The starting design is an 82-residue minibinder that lays a helix and the edge of a β-sheet against a FecR family protein from Siphonobacter.

Target sequence: MDYSAYGADDFLRDASFRRWVLKTASGDEQFFWDNYYLRQPAQQAEMDRAAAWIRDFRSAYNEISEEEIDGEVDRLVASARGTRKPFFRIAWGAAAAVVLTAGLFWWTQRPARVQPVAVVTGEKGLKEHAYLEKKNSSAKPMLLTLDDKSSVLLQPNSRIVVGKSKGTGKREVFLDGEAFFEVRKDPANPFYVYTQGLVARVLGTSFSVASRNKIVTVTVKTGKVSVFPDEEAASASGVVLTPNQRLTFREQQMTFSKIEDAEELTMPIQQLSFDFRRTPLSEVFAALEKAYGIPIRYDKELLGRCQLTALLGDEPLPEKLNLISRTMELDYTLSSSEIVIRGTGCKQLIPLNHTTSNP

Starting binder sequence: MKVEEYPAKSEEDAKMLRRILLRLMQEKYPGAEPSYAIAPGRTSVDAPGFEIHLNLYKDDKLVARIRIQRKDGKWYVYLELF

Predicted starting complex, target first:
Amino acid sequence: MDYSAYGADDFLRDASFRRWVLKTASGDEQFFWDNYYLRQPAQQAEMDRAAAWIRDFRSAYNEISEEEIDGEVDRLVASARGTRKPFFRIAWGAAAAVVLTAGLFWWTQRPARVQPVAVVTGEKGLKEHAYLEKKNSSAKPMLLTLDDKSSVLLQPNSRIVVGKSKGTGKREVFLDGEAFFEVRKDPANPFYVYTQGLVARVLGTSFSVASRNKIVTVTVKTGKVSVFPDEEAASASGVVLTPNQRLTFREQQMTFSKIEDAEELTMPIQQLSFDFRRTPLSEVFAALEKAYGIPIRYDKELLGRCQLTALLGDEPLPEKLNLISRTMELDYTLSSSEIVIRGTGCKQLIPLNHTTSNP
Amino acid sequence: MKVEEYPAKSEEDAKMLRRILLRLMQEKYPGAEPSYAIAPGRTSVDAPGFEIHLNLYKDDKLVARIRIQRKDGKWYVYLELF
Repeated sequence: MDYSAYGADDFLRDASFRRWVLKTASGDEQFFWDNYYLRQPAQQAEMDRAAAWIRDFRSAYNEISEEEIDGEVDRLVASARGTRKPFFRIAWGAAAAVVLTAGLFWWTQRPARVQPVAVVTGEKGLKEHAYLEKKNSSAKPMLLTLDDKSSVLLQPNSRIVVGKSKGTGKREVFLDGEAFFEVRKDPANPFYVYTQGLVARVLGTSFSVASRNKIVTVTVKTGKVSVFPDEEAASASGVVLTPNQRLTFREQQMTFSKIEDAEELTMPIQQLSFDFRRTPLSEVFAALEKAYGIPIRYDKELLGRCQLTALLGDEPLPEKLNLISRTMELDYTLSSSEIVIRGTGCKQLIPLNHTTSNP
Repeated sequence: MKVEEYPAKSEEDAKMLRRILLRLMQEKYPGAEPSYAIAPGRTSVDAPGFEIHLNLYKDDKLVARIRIQRKDGKWYVYLELF
């Protein structure tokens, strides 16, 4: 075998070379590589680069006993076996329940002191401290990423005003029209959607609000939404909506109902879930495109057959993209109207044919 | 099942270790297909205990898994053999 054309990547792929570096080579292999190294100064630099990488790998494990490894395996197996209650579900479920109960209790026990930001002075008061105002005049959904990492899918003929949240203890938006909200879970900073006549308060949920012609409809996909009339902002009372529930506010009256039919939902994201099991990225991205109405552009030949297993929940779309991209070594750019995905593919990070290139 | 743990200096080092381990496992299991997985219940890349799984399937049977985990601000890569 002529190794004179090998680069560091070629040595790294050579199993005999790896065994030599890791001290697991046979006596014949040991003798060969020891002598090759000494007799080939031109190749020493490339061999040293490959060996340094392999040794970094080995030295990280020289100090770890099999008992320590077994302990970590048992913990990870327990966490992966599906009998593990997801820490997020338990922690956020309990925290959300405690905070919603405490928030509702705090709201009901609140002294008559008015929190000026919670006065709901309507759009005008919020605009004085807004950092973002957007109107969707297009025929397609517009995706907005807020500074708290929440996302808003702003429907056609809709407008949103977003208030500054830093140092205020709350997150505030005004909506005229229709939007789907995926609010980042942050119980310490409640999220308020102000409409004409109605206020929706959440801690980290996914839900829709439609506010047109003095009719406001709130529909919950995940989590809990507290809803109360604008005139009663200081009131102790509010309605708590849970998943698959809808509230309609018209002429200062609330009508409570349950979603009986998928046809009652106006946005695909309201009725779609993301349970992927060894699912090609072509199907993953198609499902996301269908749900959000935002085009996803990527190299289908390179990435389309790469497989993903994931259960994506109510995290905002940018966080869904972060999870996928971080997991699969992808990059993405996100705009209000499209998503572009870039990556090198899933079969390998270093081409297999590199070992056959011998000049 | 055997498990090997590899501490890493950074996320980039952990990714490089994963690439090395993937290559080694594809040599051990010719024709094995990689499939990426997000550990259940993880909703943020910044959450404590965030894990990245790269599973290897030979004839639809899981034969190996390479995991990247951030634990207490440190990075770890695990190789699991089934």

All structures and binding changes here are computed from predicted interfaces, not measured.

The binder's second strand pairs with the target backbone, Y36 hydrogen-bonding to target Q307 and T309, and I38 to T309. Binder I38, V45, F50 and I52 cover a target helix around L323 and T327. From the binder's helix, E11 forms a salt bridge with target R326, R18 and R19 pair with target E329, and L17, I20 and L21 rest on a patch formed by target L12 and F57. Each variant is built on the current lead, initially this design.

E27L is predicted to leave binding about the same and is not kept. The pose shifts, but neither side chain at this helix position holds a lasting contact with the target.

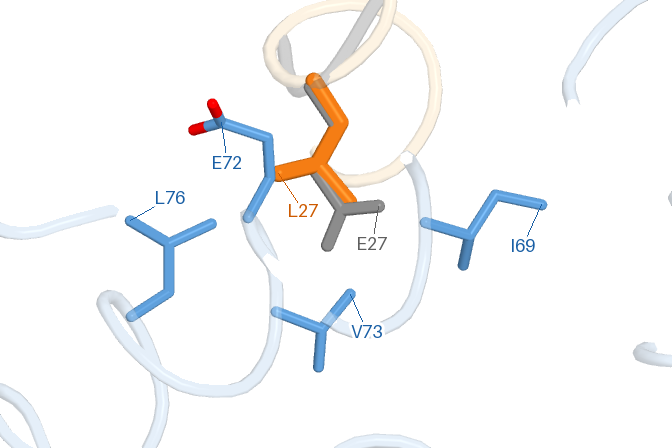
E27L, with the old side chain in gray, the new in orange, and target I69, E72, V73 and L76 in blue. In every panel, a dashed line is a polar contact in that particular model; a bond that most other predictions lack is treated as absent in the text.

D13F/E27I/G41L is predicted to destabilize the complex greatly. None of the original residues has a steady target contact, and the variant cannot be placed reliably, so contacts do not explain the loss.

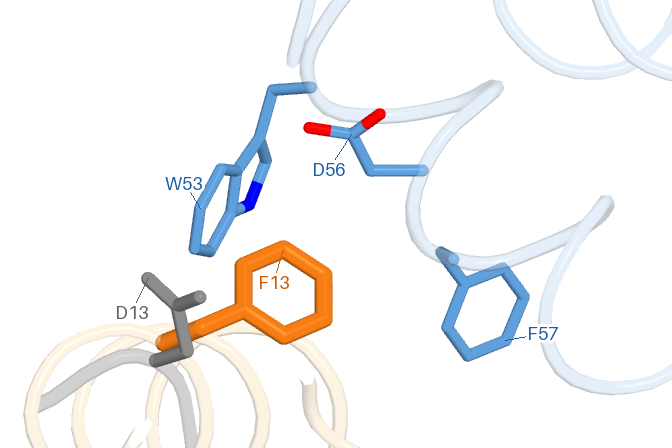
D13F with target W53, D56 and F57.

R18M/S44N/V45K is predicted to bind far worse, and no dependable pose emerges. Methionine cannot reproduce the salt bridge from binder R18 to target E329, while lysine brings charge to a loop position that lay against target N322, L323 and R326. Either could contribute, as could the change at S44, which only grazed the target.

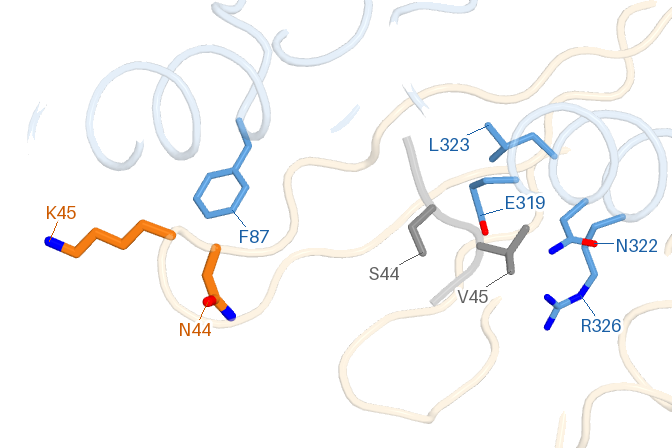
V45K and S44N with target E319, N322, L323 and R326.

E5L/I20M/S35L is predicted to bind worse. Binder position 20 loses its packing on target L12, L35 reaches target R278 as well as Q307, and position 5 stays out of contact. The lost helix packing and the leucine among polar groups are both plausible causes.

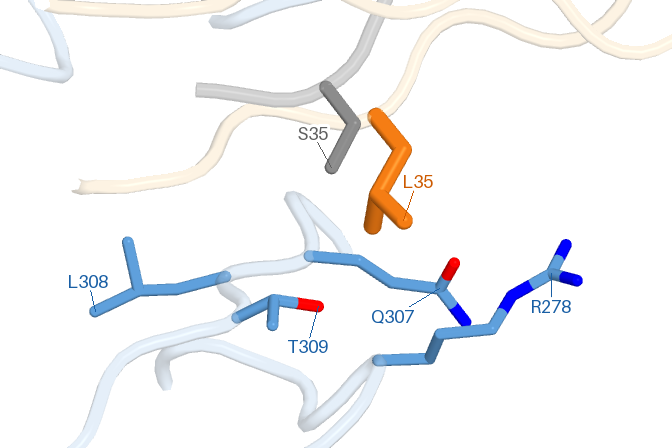
S35L with target R278, Q307, L308 and T309.

For E11A/A37S/I38L, the prediction is much worse binding, with no reliable placement. Alanine removes the charge that paired with target R326, and the other mutations alter strand side chains that lay on target T309, A310, L323 and T327. Their effects cannot be separated.

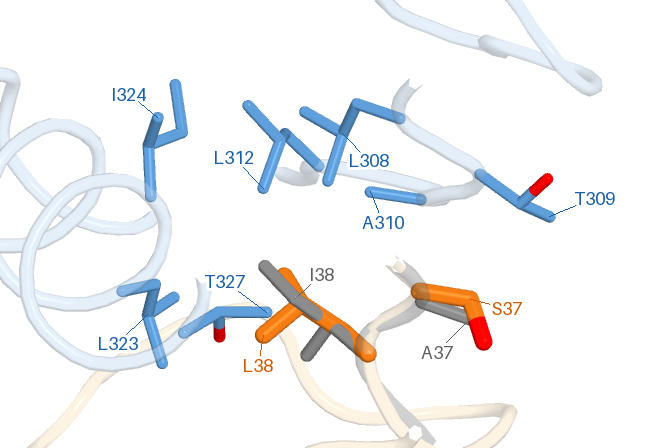
I38L and A37S with target T309, A310, L323 and T327.

S35Q is predicted to destabilize the complex. Glutamine retains the contact with target Q307, adds packing on R278 and hydrogen-bonds to T309, yet the shifted pose fares worse. The longer side chain may fit poorly beside the paired strands.

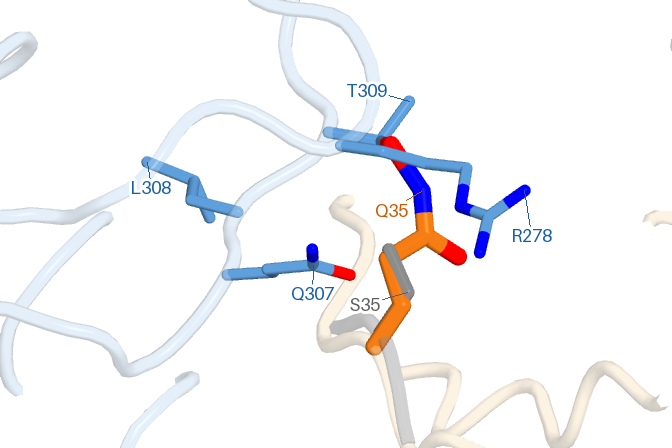
S35Q with target R278, Q307, L308 and T309.

V45R is predicted to bind worse. Valine's packing on the target helix and its backbone hydrogen bond to target E319 both vanish, and arginine finds no steady partner. A long cation probably suits the neighbourhood of target L323 and R326 poorly, consistent with the earlier variant containing V45K.

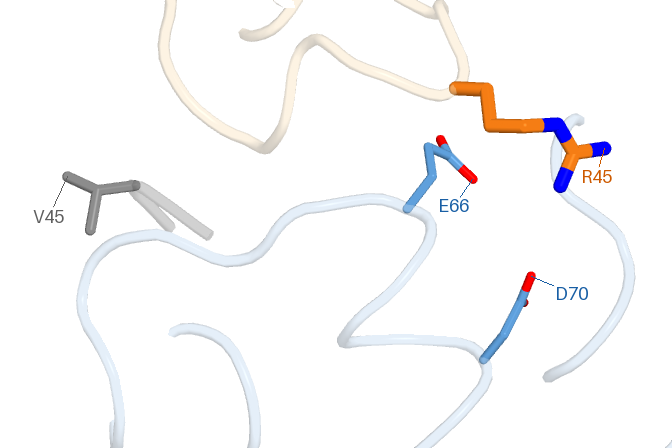
V45R with target E66 and D70.

With F50M, predicted binding is essentially unchanged. Methionine sits against target L323 as phenylalanine did, suggesting that this third-strand position does not need a ring.

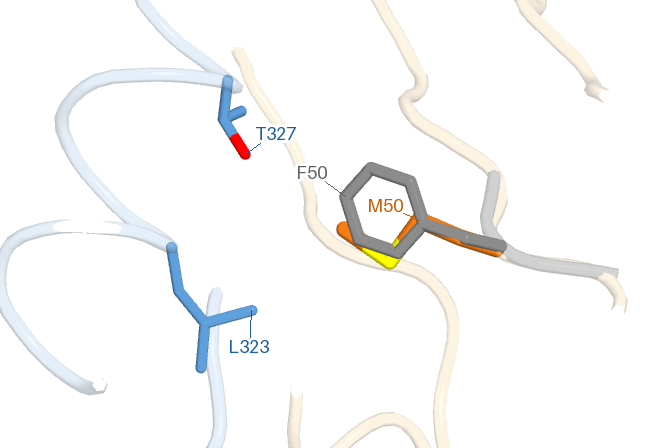
F50M with target L323 and T327.

E4Y/E5R/T43S makes no appreciable difference to predicted stability. The two first-strand positions lack steady target contacts before and after, and serine, like threonine, only brushes target E315, E319 and L323.

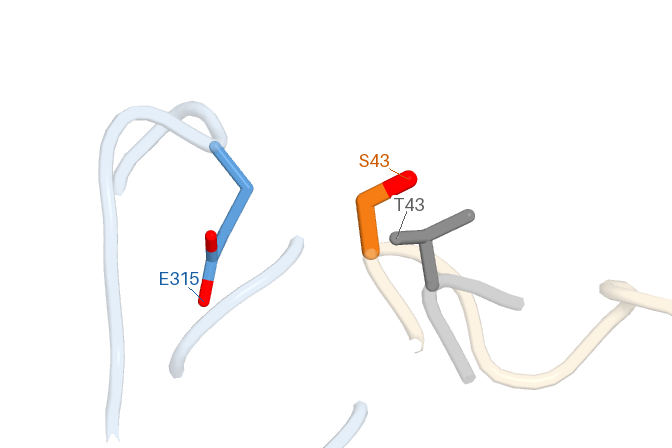
T43S with target E315.

M16V/R18K/E33V is predicted to bind about as well as the starting design, which remains the current lead. Lysine loses arginine's hydrogen bond to the target T327 backbone but preserves the salt bridge to E329, so charge may be the more important feature. Neither valine makes much contact, and binder S44 settles against target E319.

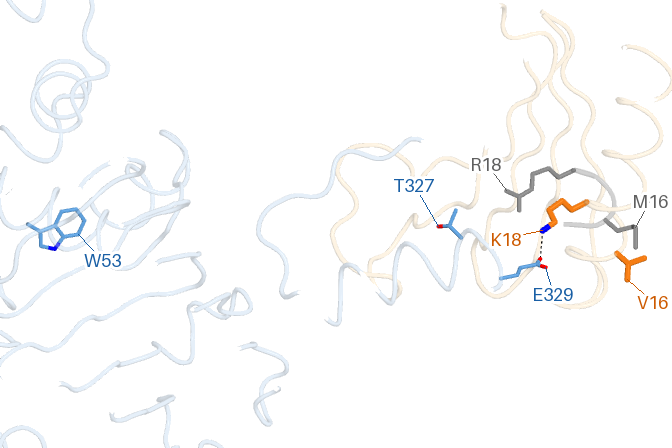
R18K and M16V with target W53, T327 and E329.

S35D is predicted to stabilize the complex and becomes the current lead. Where serine simply lay against target Q307, aspartate also packs against R278 and hydrogen-bonds to both the backbone and side chain of T309. As the pose adjusts, binder K15 gains a hydrogen bond to the target R326 backbone. A short hydrogen-bond acceptor with negative charge near target R278 plausibly offers a fit that leucine and glutamine cannot.

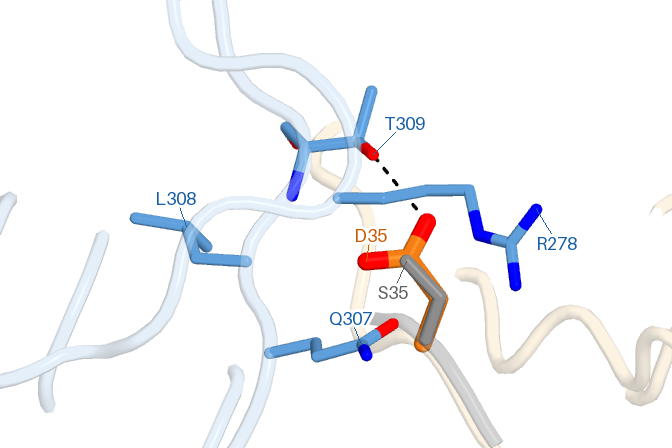
S35D with target R278, Q307, L308 and T309.

R18L is predicted to bind far worse, leaving the pose uncertain. Leucine's side chain can supply neither the salt bridge to target E329 nor the hydrogen bond to the T327 backbone. Read alongside the methionine and lysine variants, this single mutation suggests that binder position 18 needs a positive charge.

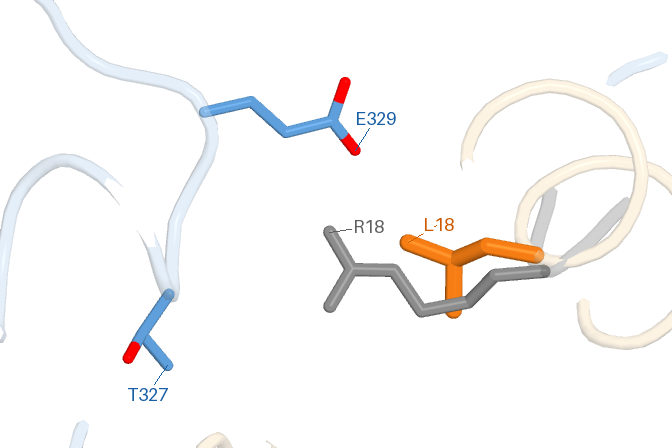
R18L with target T327 and E329.

L22F is predicted to bind far better and joins S35D in the current lead. Leucine at this helix position had no steady target contact, whereas the ring lightly touches target C346 and K347. In the shifted pose, binder P34 meets target K347 and binder Y36 meets C346, while binder V45 loses its contacts with target E319 and N322, and F50 leaves target L323. The ring's own contact seems too light to explain so large a gain, which may instead reflect a reseating of the binder.

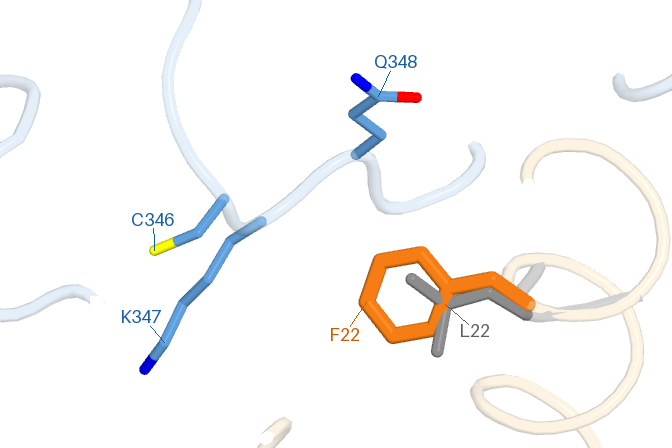
L22F with target C346, K347 and Q348.

K9D/R23A/L24M is predicted to stabilize the complex, and all three mutations are carried forward. Binder position 9, a loop site previously without a partner, now forms a salt bridge with target R19. Binder position 23 trades target Q348 and I350 for W53 and F57, and binder M24 newly reaches W53, placing nonpolar side chains against aromatic rings. Binder Y6 gains packing on target L12 and R13, and the P7 backbone hydrogen-bonds to target R18, although the packing just gained by binder P34 and Y36 is lost. No single mutation can be credited.

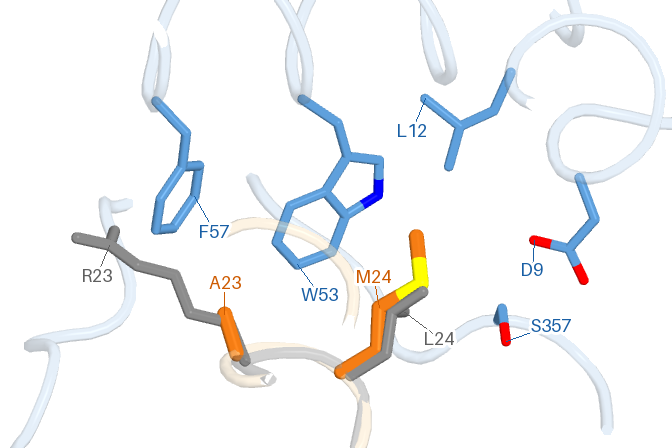
R23A and L24M with target D9, L12, W53 and F57.

E11W leaves predicted binding about level and is not retained. Tryptophan still lies against target R326 but cannot form the salt bridge. Binder K15 also loses its contacts with that arginine, including a close approach of like charges, while binder R18, Y36 and V45 regain contacts. These changes may offset one another.

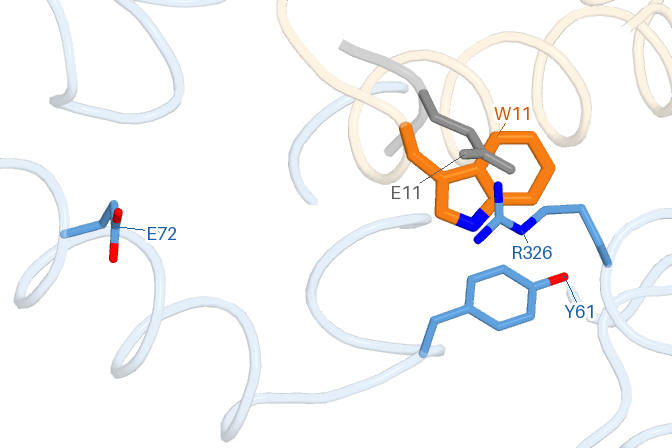
E11W with target Y61, E72 and R326.

P34D is predicted to destabilize the complex severely. Both residues only skim target Q307 and C346, so local contacts offer little explanation. Elsewhere, binder E11 and K15 lose packing on target R326, and binder E4 approaches the like-charged target D9, despite new contacts from binder M16 and E27. Proline's rigidity may help hold the second strand in shape for pairing.

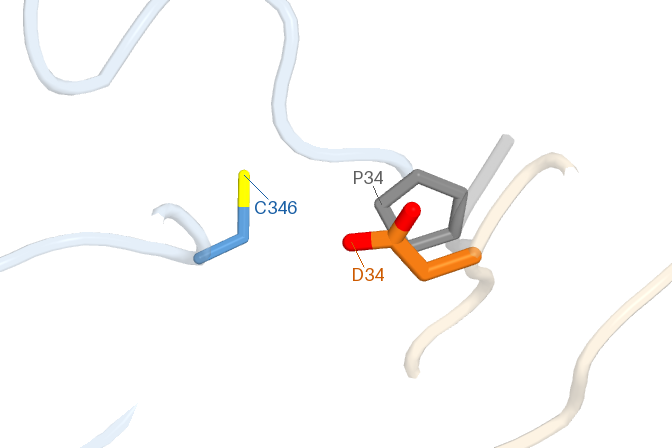
P34D with target C346.

The best design overall is K9D/L22F/R23A/L24M/S35D, which is predicted to bind far better than the start and has a confidently modelled interface.

Final binder sequence: MKVEEYPADSEEDAKMLRRILFAMMQEKYPGAEPDYAIAPGRTSVDAPGFEIHLNLYKDDKLVARIRIQRKDGKWYVYLELF

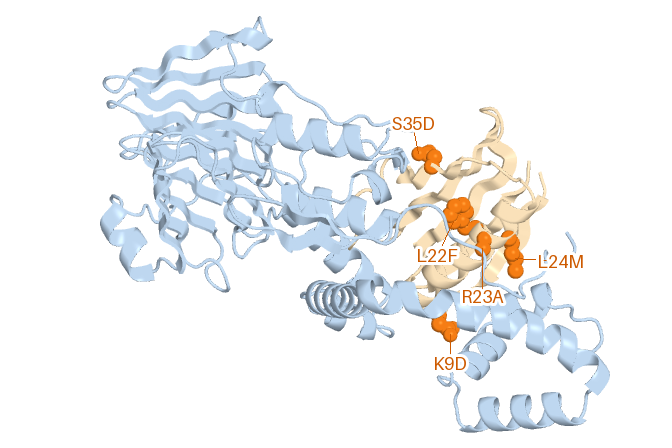
The whole final complex, with the target in pale blue, the binder in pale orange and the side chains that differ from the start as orange spheres.

The predictions favor a binder that pairs Y36 and I38 with the target strand at Q307 and T309, preceded by proline at 34 and aspartate at 35. On the binder's helix, they favor a positive charge at 18 for target E329 and phenylalanine at 22 near target C346. Nonpolar residues at binder positions 20, 23 and 24 cover target W53 and F57, and aspartate at 9 meets target R19, although the changes at 9, 23 and 24 are supported only as a set. Binder positions 11 and 50 tolerate the alternatives tried singly. The binder changes to avoid are an uncharged residue at 18, aspartate at 34, a longer neutral side chain at 35, and a long cation in place of the compact valine at 45.